Researcher: An asparagine sits among the greasy side chains of a helix in our target, a putative membrane protein from Pontibacter. How does the 65-residue minibinder meet that surface?

Target: MKRAKDLRWRLLLLFVPLAFLAACDDDDDDDIDLPRLTAQEFVQRAAASDMFEIQTGNMALQKSTMQEVRDFAQEIVTDHTASSQELMTLAQQKNLQVPTTLPQDKQAIVSRLDGKTGVPFDKDFADVQEEAHEDAVELYEQAVEDLDDAELRAFAQKTLPALRMHLDHARELDDMTDAL

Starting binder: MYSEKFKELLEELRRILTVDPPDLLEQLEESEGDELKSGQVIYMIIISALAAESAIYRMIGELKK

Structure prediction before any mutation:
Amino acid sequence: MKRAKDLRWRLLLLFVPLAFLAACDDDDDDDIDLPRLTAQEFVQRAAASDMFEIQTGNMALQKSTMQEVRDFAQEIVTDHTASSQELMTLAQQKNLQVPTTLPQDKQAIVSRLDGKTGVPFDKDFADVQEEAHEDAVELYEQAVEDLDDAELRAFAQKTLPALRMHLDHARELDDMTDAL
Amino acid sequence: MYSEKFKELLEELRRILTVDPPDLLEQLEESEGDELKSGQVIYMIIISALAAESAIYRMIGELKK
């Protein structure tokens, strides 16, 4: 059974010739406007992040016997549960959609962590948490910069210090588990 | 004897199970046919379930101390 991602098929689709129009030279690539983060995109991604953090934190509380991992897991579960409740209040007030499942890449990480125990789990959990919090800090910084909605901007701005502290703790945890 | 932290966690669990979740089934029924609202209710159910799971693991941890 073939499950390999076939990059050649995607590149074949890009091979379609562009014989329609002589290109106007008004498309200089340094003019590309990157899409601003929207309220809907922020809420979708922030809610998914909270769900992921609480779920993986629970895995660590179930699986890990390393006190530093358990302390970190307790911290992120507590803080992300509180932030998810505040985010939901805003999503309801603003009629914004939230996810009901984890994105596929996050589900794959959960499955990978679930297959591990002991030191292998602790090492992978710490690495996962560092990357996840780097992404969360970037998302919330982008929200502060881009969002038109003042209440969502204020929520993002209020939440950033905790996310940055989580990232610092995750980096310390990763250093600690690398030494195992 | 049960620590103060264990008692706090038990109260947290009780609150999750009795105050927040009981209205969620009613909300879900009222949101039928509204994909946005039903998705919001389902997310709240998921977060409540995860929070209750966390409290249980933390209570078990307190018993091992």

Modeller: Every structure and outcome here is a computed prediction, not a measurement. The binder uses its second helix. Its Glu53 and the backbone of its Leu50 hydrogen-bond to that asparagine, target Asn58. Binder Tyr43, Ile46 and Ile47 cover a patch including target Met51, Ile54 and Met88, while binder Leu36 and Ile42 rest on a loop.

Researcher: Each round is judged against the baseline, our best design so far. Hypothetically, would editing binder Leu36 to Thr make binding worse or better?

Modeller: Neither, by prediction, so Leu36 stays. Both side chains lie against target Asn95, Leu96 and Gln97, and this partly polar loop seems to accept the smaller threonine in this design.

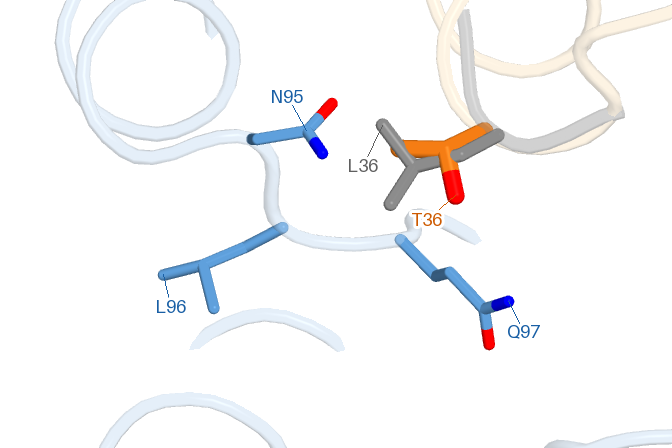
Binder Leu36 to Thr, with the old side chain gray, the new one orange, and target Asn95, Leu96 and Gln97 blue. Only one of the repeated predictions is pictured each time, with dashes for its possible hydrogen bonds; some don't hold up in repeat predictions, and the text doesn't count them.

Researcher: Would binder Met44 to Gln disrupt binding?

Modeller: No, it enhances predicted binding. Glutamine keeps methionine's contact with target Met88 and adds a hydrogen bond to target Gln92, so similar reach with an amide tip probably suits this spot. Binder Ser54 also gains a hydrogen bond to target Asn58. Gln44 joins the baseline.

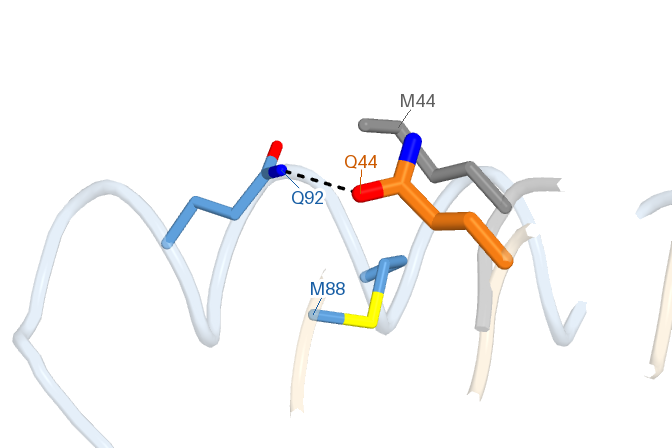
Binder Met44 to Gln, beside target Met88 and Gln92.

Researcher: Is binder Ser54 to Glu with Tyr57 to Phe an improvement or a regression?

Modeller: A large predicted regression, and neither is kept. Glu54 trades serine's hydrogen bond to target Asn58 for one to Gln74 and contact with Val77. Phe57 retains target Gln62 but leaves Asn58 and Leu61, and binder Arg58 also loses that leucine. Loosening around the asparagine may be the cost, though the edits can't be judged separately.

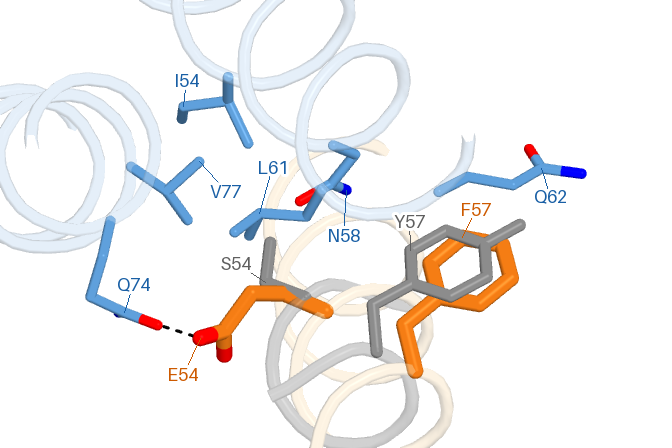
Binder Ser54 to Glu and Tyr57 to Phe, with target Asn58, Leu61, Gln62, Gln74 and Val77.

Researcher: Is binding preserved with binder Ile46 to Ala?

Modeller: No, it's predicted to fall, so Ile46 stays. Isoleucine sits against target Met51 and Thr100, whereas alanine makes no lasting contact, presumably because a methyl group is too short. Binder Tyr43 picks up target Pro99, but binder Ser54 loses its bond to target Asn58.

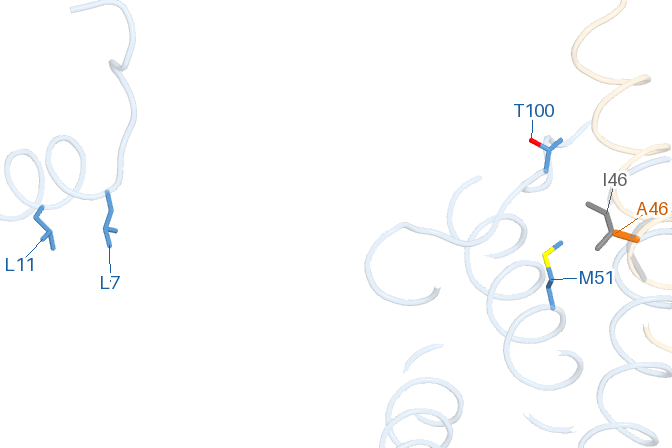
Binder Ile46 to Ala, with target residues including Met51 and Thr100.

Researcher: Would swapping the baseline for a binder with Ala51 to Leu and Glu53 to Gly improve our hit?

Modeller: No, the prediction is a major setback, and both are dropped. Leu51 presses on target Thr81, which alanine only grazes, but Gly53 gives up the hydrogen bond to target Asn58. The binder shifts, gaining some loop contacts while losing target Ser84 and the bond to Gln92. Either leucine's bulk or glycine's tendency to loosen helices could be responsible.

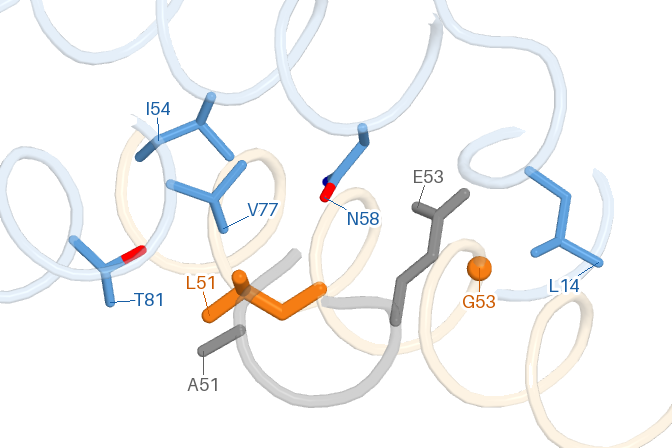
Binder Ala51 to Leu and Glu53 to Gly, with target Ile54, Asn58, Val77 and Thr81.

Researcher: Should I expect binder Gly39 to Ser with Ser48 to Ala to boost binding?

Modeller: No, expect a steep decline; the baseline stands. Ser39 skims target Val98 and Thr100 as glycine does, plus Gln97, and position 48 has no stable contact either way. Binder Ile47 loses target Met51, and binder Ser54 its bond to target Asn58. The loop may leave little room at position 39, but this round doesn't isolate that.

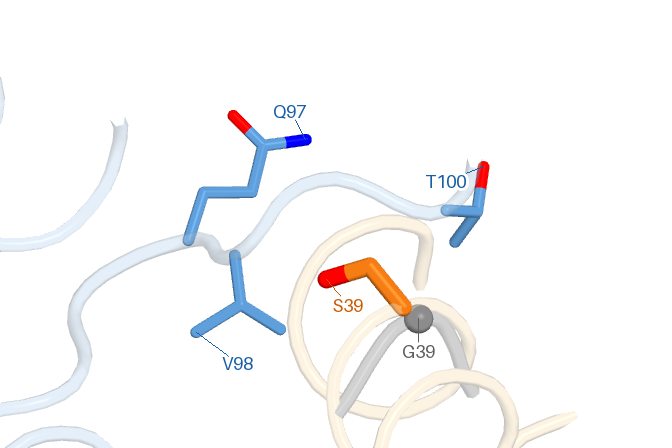
Binder Gly39 to Ser, near target Gln97, Val98 and Thr100.

Researcher: Would binder Glu53 to Tyr make binding worse or better?

Modeller: Worse, as modelled, so Glu53 remains. Tyrosine still leans on target Asn58 but lacks glutamate's hydrogen bond, and binder Tyr57, a helical turn away, loses target Asn58 and Leu61. A bulky ring seems a poor substitute for a flexible hydrogen-bond partner.

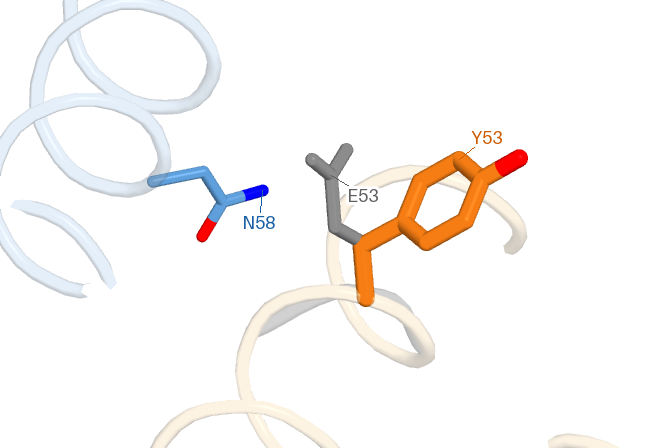
Binder Glu53 to Tyr, beside target Asn58.

Researcher: Would binder Arg58 to Met disrupt binding?

Modeller: No, computed binding improves, and Met58 enters the baseline. Arginine lies against target Leu61 and Gln74; methionine keeps Gln74 and meets Val77 in place of Leu61. An uncharged, flexible chain plausibly fits this fairly greasy patch better.

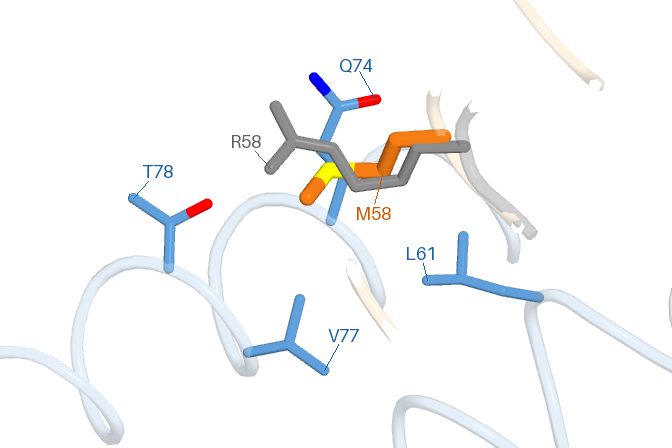
Binder Arg58 to Met, with target Leu61, Gln74, Val77 and Thr78.

Researcher: Is binder Leu36 to Thr with Ala49 to Ser an improvement or a regression over that baseline?

Modeller: A predicted regression, so neither carries forward. Leu36 now touches target Asn95 and Gln97, and threonine adds Leu96, while position 49 stays off the target. Binder Tyr43 loses target Ser84, and binder Glu53 its bond to target Asn58. Both new residues favor helices less than the old ones, which might contribute.

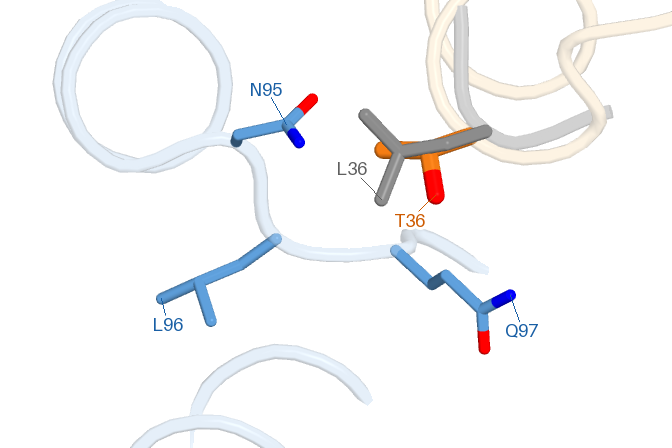
Binder Leu36 to Thr, against target Asn95, Leu96 and Gln97.

Researcher: Is binding preserved with binder Leu36 to Thr alone?

Modeller: No, it's reduced in the prediction, and Leu36 stays. Threonine again adds target Leu96 to Asn95 and Gln97, so the contacts don't explain the drop. The same edit is neutral in the starting binder, which suggests that tolerance can depend on the rest of the design.

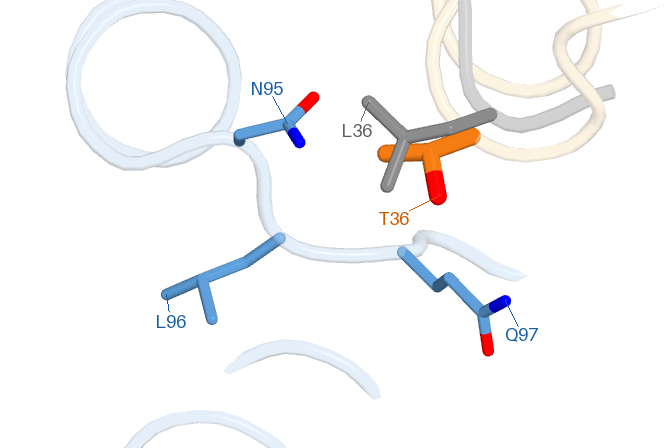
Binder Leu36 to Thr, beside target Asn95, Leu96 and Gln97.

Researcher: Would moving to a binder with Pro21 to Ile and Tyr57 to Leu improve our hit?

Modeller: Yes, it's a predicted improvement, and both join the baseline. Leu57 covers target Asn58, Leu61 and Gln62 as tyrosine does, so the ring appears dispensable. Position 21 has no settled target contact before or after, though replacing proline could steady the first helix. Binder Ile47 gains target Ile54, while binder Tyr43 loses target Ser84. Neither edit can take the credit alone.

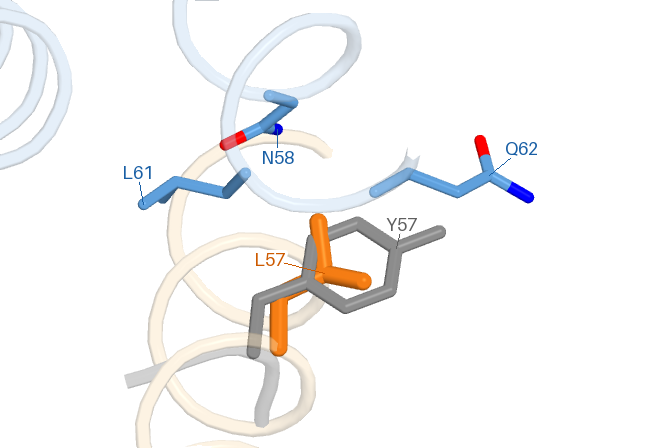
Binder Tyr57 to Leu, with target Asn58, Leu61 and Gln62.

Researcher: Should I expect a boost from binder Glu53 to Gln?

Modeller: No, expect no change; Glu53 is retained. Glutamine has nearly the same shape and keeps both the packing and the hydrogen bond with target Asn58. Set beside the tyrosine result, this suggests that the bond and the fit matter more than the charge.

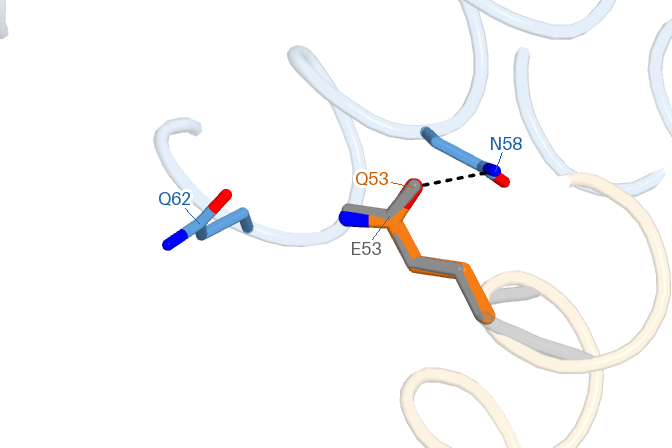
Binder Glu53 to Gln, near target Asn58 and Gln62.

Researcher: Hypothetically, would binder Arg15 to His make binding worse or better?

Modeller: Neither, as computed, so Arg15 stays. The position is on the first helix, and neither side chain holds a contact with the target, which probably explains the indifference.

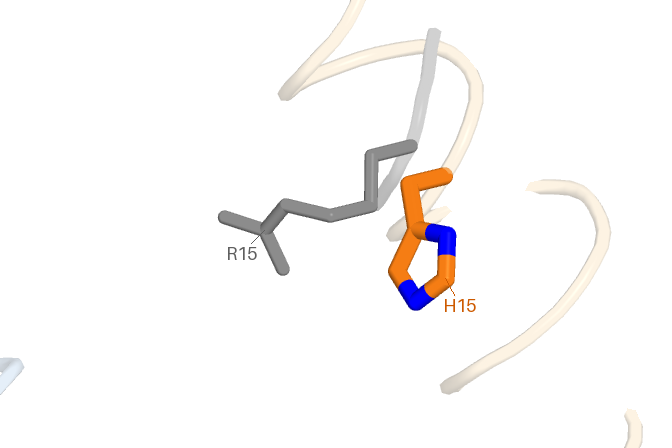
Binder Arg15 to His, with no target residue close enough to draw.

Researcher: Would binder Val19 to Glu with Leu36 to Ile disrupt binding?

Modeller: No, predicted binding looks undisturbed, and the baseline holds. Position 19, on the first helix, doesn't engage the target in either form. Ile36 meets target Asn95 and Gln97 just as leucine does, as might be expected from a hydrophobe of equal size. Binder Gln40 adds target Val98 without evident benefit.

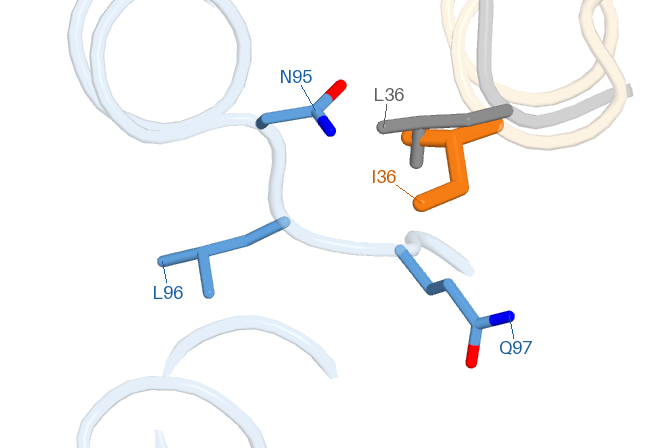
Binder Leu36 to Ile, with target Asn95, Leu96 and Gln97.

Researcher: Is binder Ala51 to Tyr an improvement or a regression?

Modeller: Neither; it's predicted to perform on par, so Ala51 remains. Alanine only brushes target Thr81, while tyrosine lies across Val77 and Thr81. There appears to be room for a ring, but filling it brings no clear reward. Bulk alone therefore looks a weaker explanation for the earlier round with Leu51.

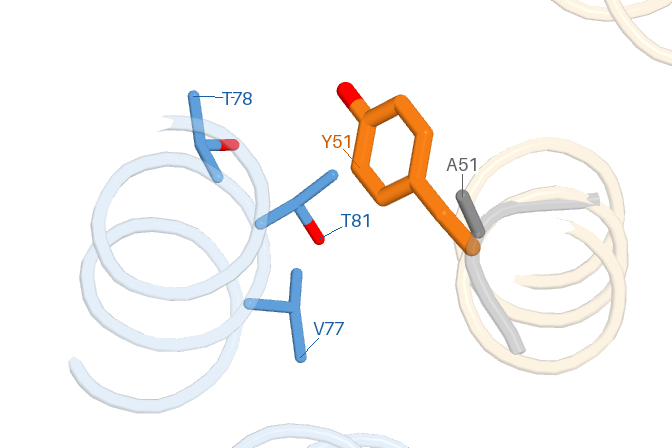
Binder Ala51 to Tyr, beside target Val77, Thr78 and Thr81.

Researcher: Is binding preserved with binder Ser54 to Ile?

Modeller: No, modelled binding falls sharply, and Ser54 stays. Serine hydrogen-bonds to target Asn58 and touches Val77; isoleucine touches both but has no hydroxyl for the bond. The asparagine also loses its bond to the backbone of binder Leu50 and its contact with binder Leu57. Gains elsewhere, including a bond from binder Glu53 to target Gln62, don't compensate. A larger side chain probably upsets this polar cluster, which would also fit the round with glutamate here.

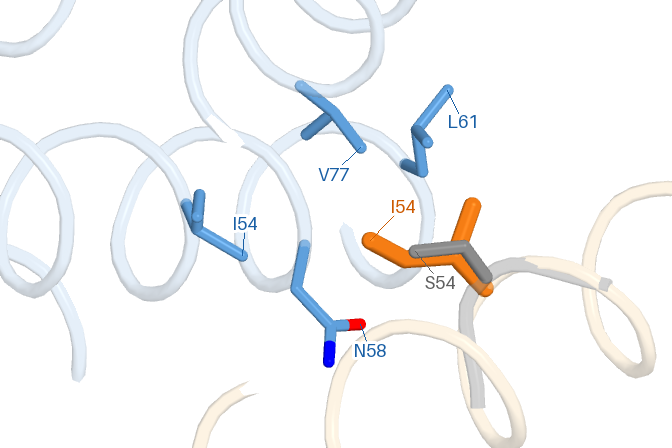
Binder Ser54 to Ile, among target Ile54, Asn58, Leu61 and Val77.

Researcher: Would swapping in binder Ile42 to Ser improve our hit?

Modeller: No, it's a lateral change by prediction, and isn't adopted. Isoleucine rests on target Thr100, which serine scarcely reaches, while binder Tyr43 gains target Ser84 and Pro99. Either the lost contact matters little or those gains offset it.

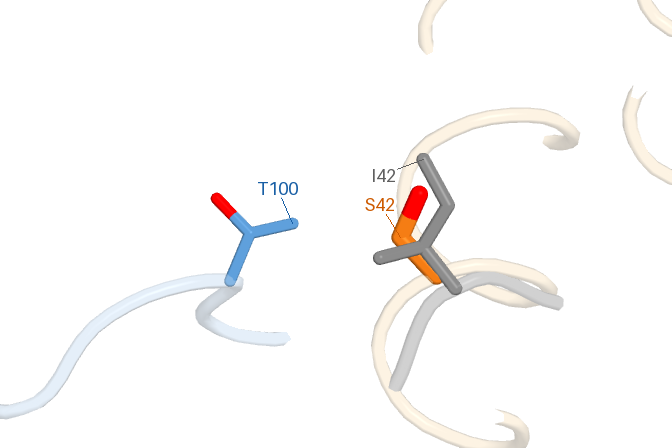
Binder Ile42 to Ser, near target Thr100.

Researcher: Which design comes out best overall?

Modeller: The binder carrying Pro21 to Ile, Met44 to Gln, Tyr57 to Leu and Arg58 to Met. It is predicted to bind far better than the start, with a confidently modelled interface.

Its sequence: MYSEKFKELLEELRRILTVDIPDLLEQLEESEGDELKSGQVIYQIIISALAAESAILMMIGELKK

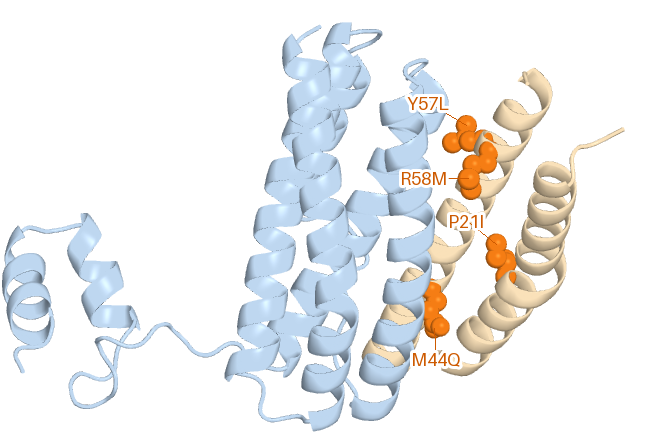
The whole final complex, with the target pale blue, the binder pale orange and side chains that differ from the start as orange spheres.

Researcher: So what does this target want from a binder?

Modeller: The predictions favor a helix with a hydrophobic center and well-placed polar groups on either side. Binder Tyr43, Ile46, Ile47 and Leu50 cover target Met51, Ile54 and Met88, though only Ile46 is probed by an edit. On one side, binder Gln40 hydrogen-bonds to the backbone of target Ala91 and Leu96, and binder Gln44 to target Gln92. On the other, target Asn58 is best served by a small serine at binder position 54 and glutamate or glutamine at 53. Beyond them, methionine is favored over arginine at binder position 58, and leucine fits at 57, at least alongside Ile21.

They disfavor trimming binder Ile46 to alanine, enlarging Ser54, putting tyrosine at 53 and, in the improved binder, threonine at 36. Keeping Gly39 is prudent, though the evidence comes from a paired edit. Binder positions 15, 19, 42 and 51 look more forgiving. Above all, the predictions favor keeping the hydrogen bonds around target Asn58 over adding contact at their expense.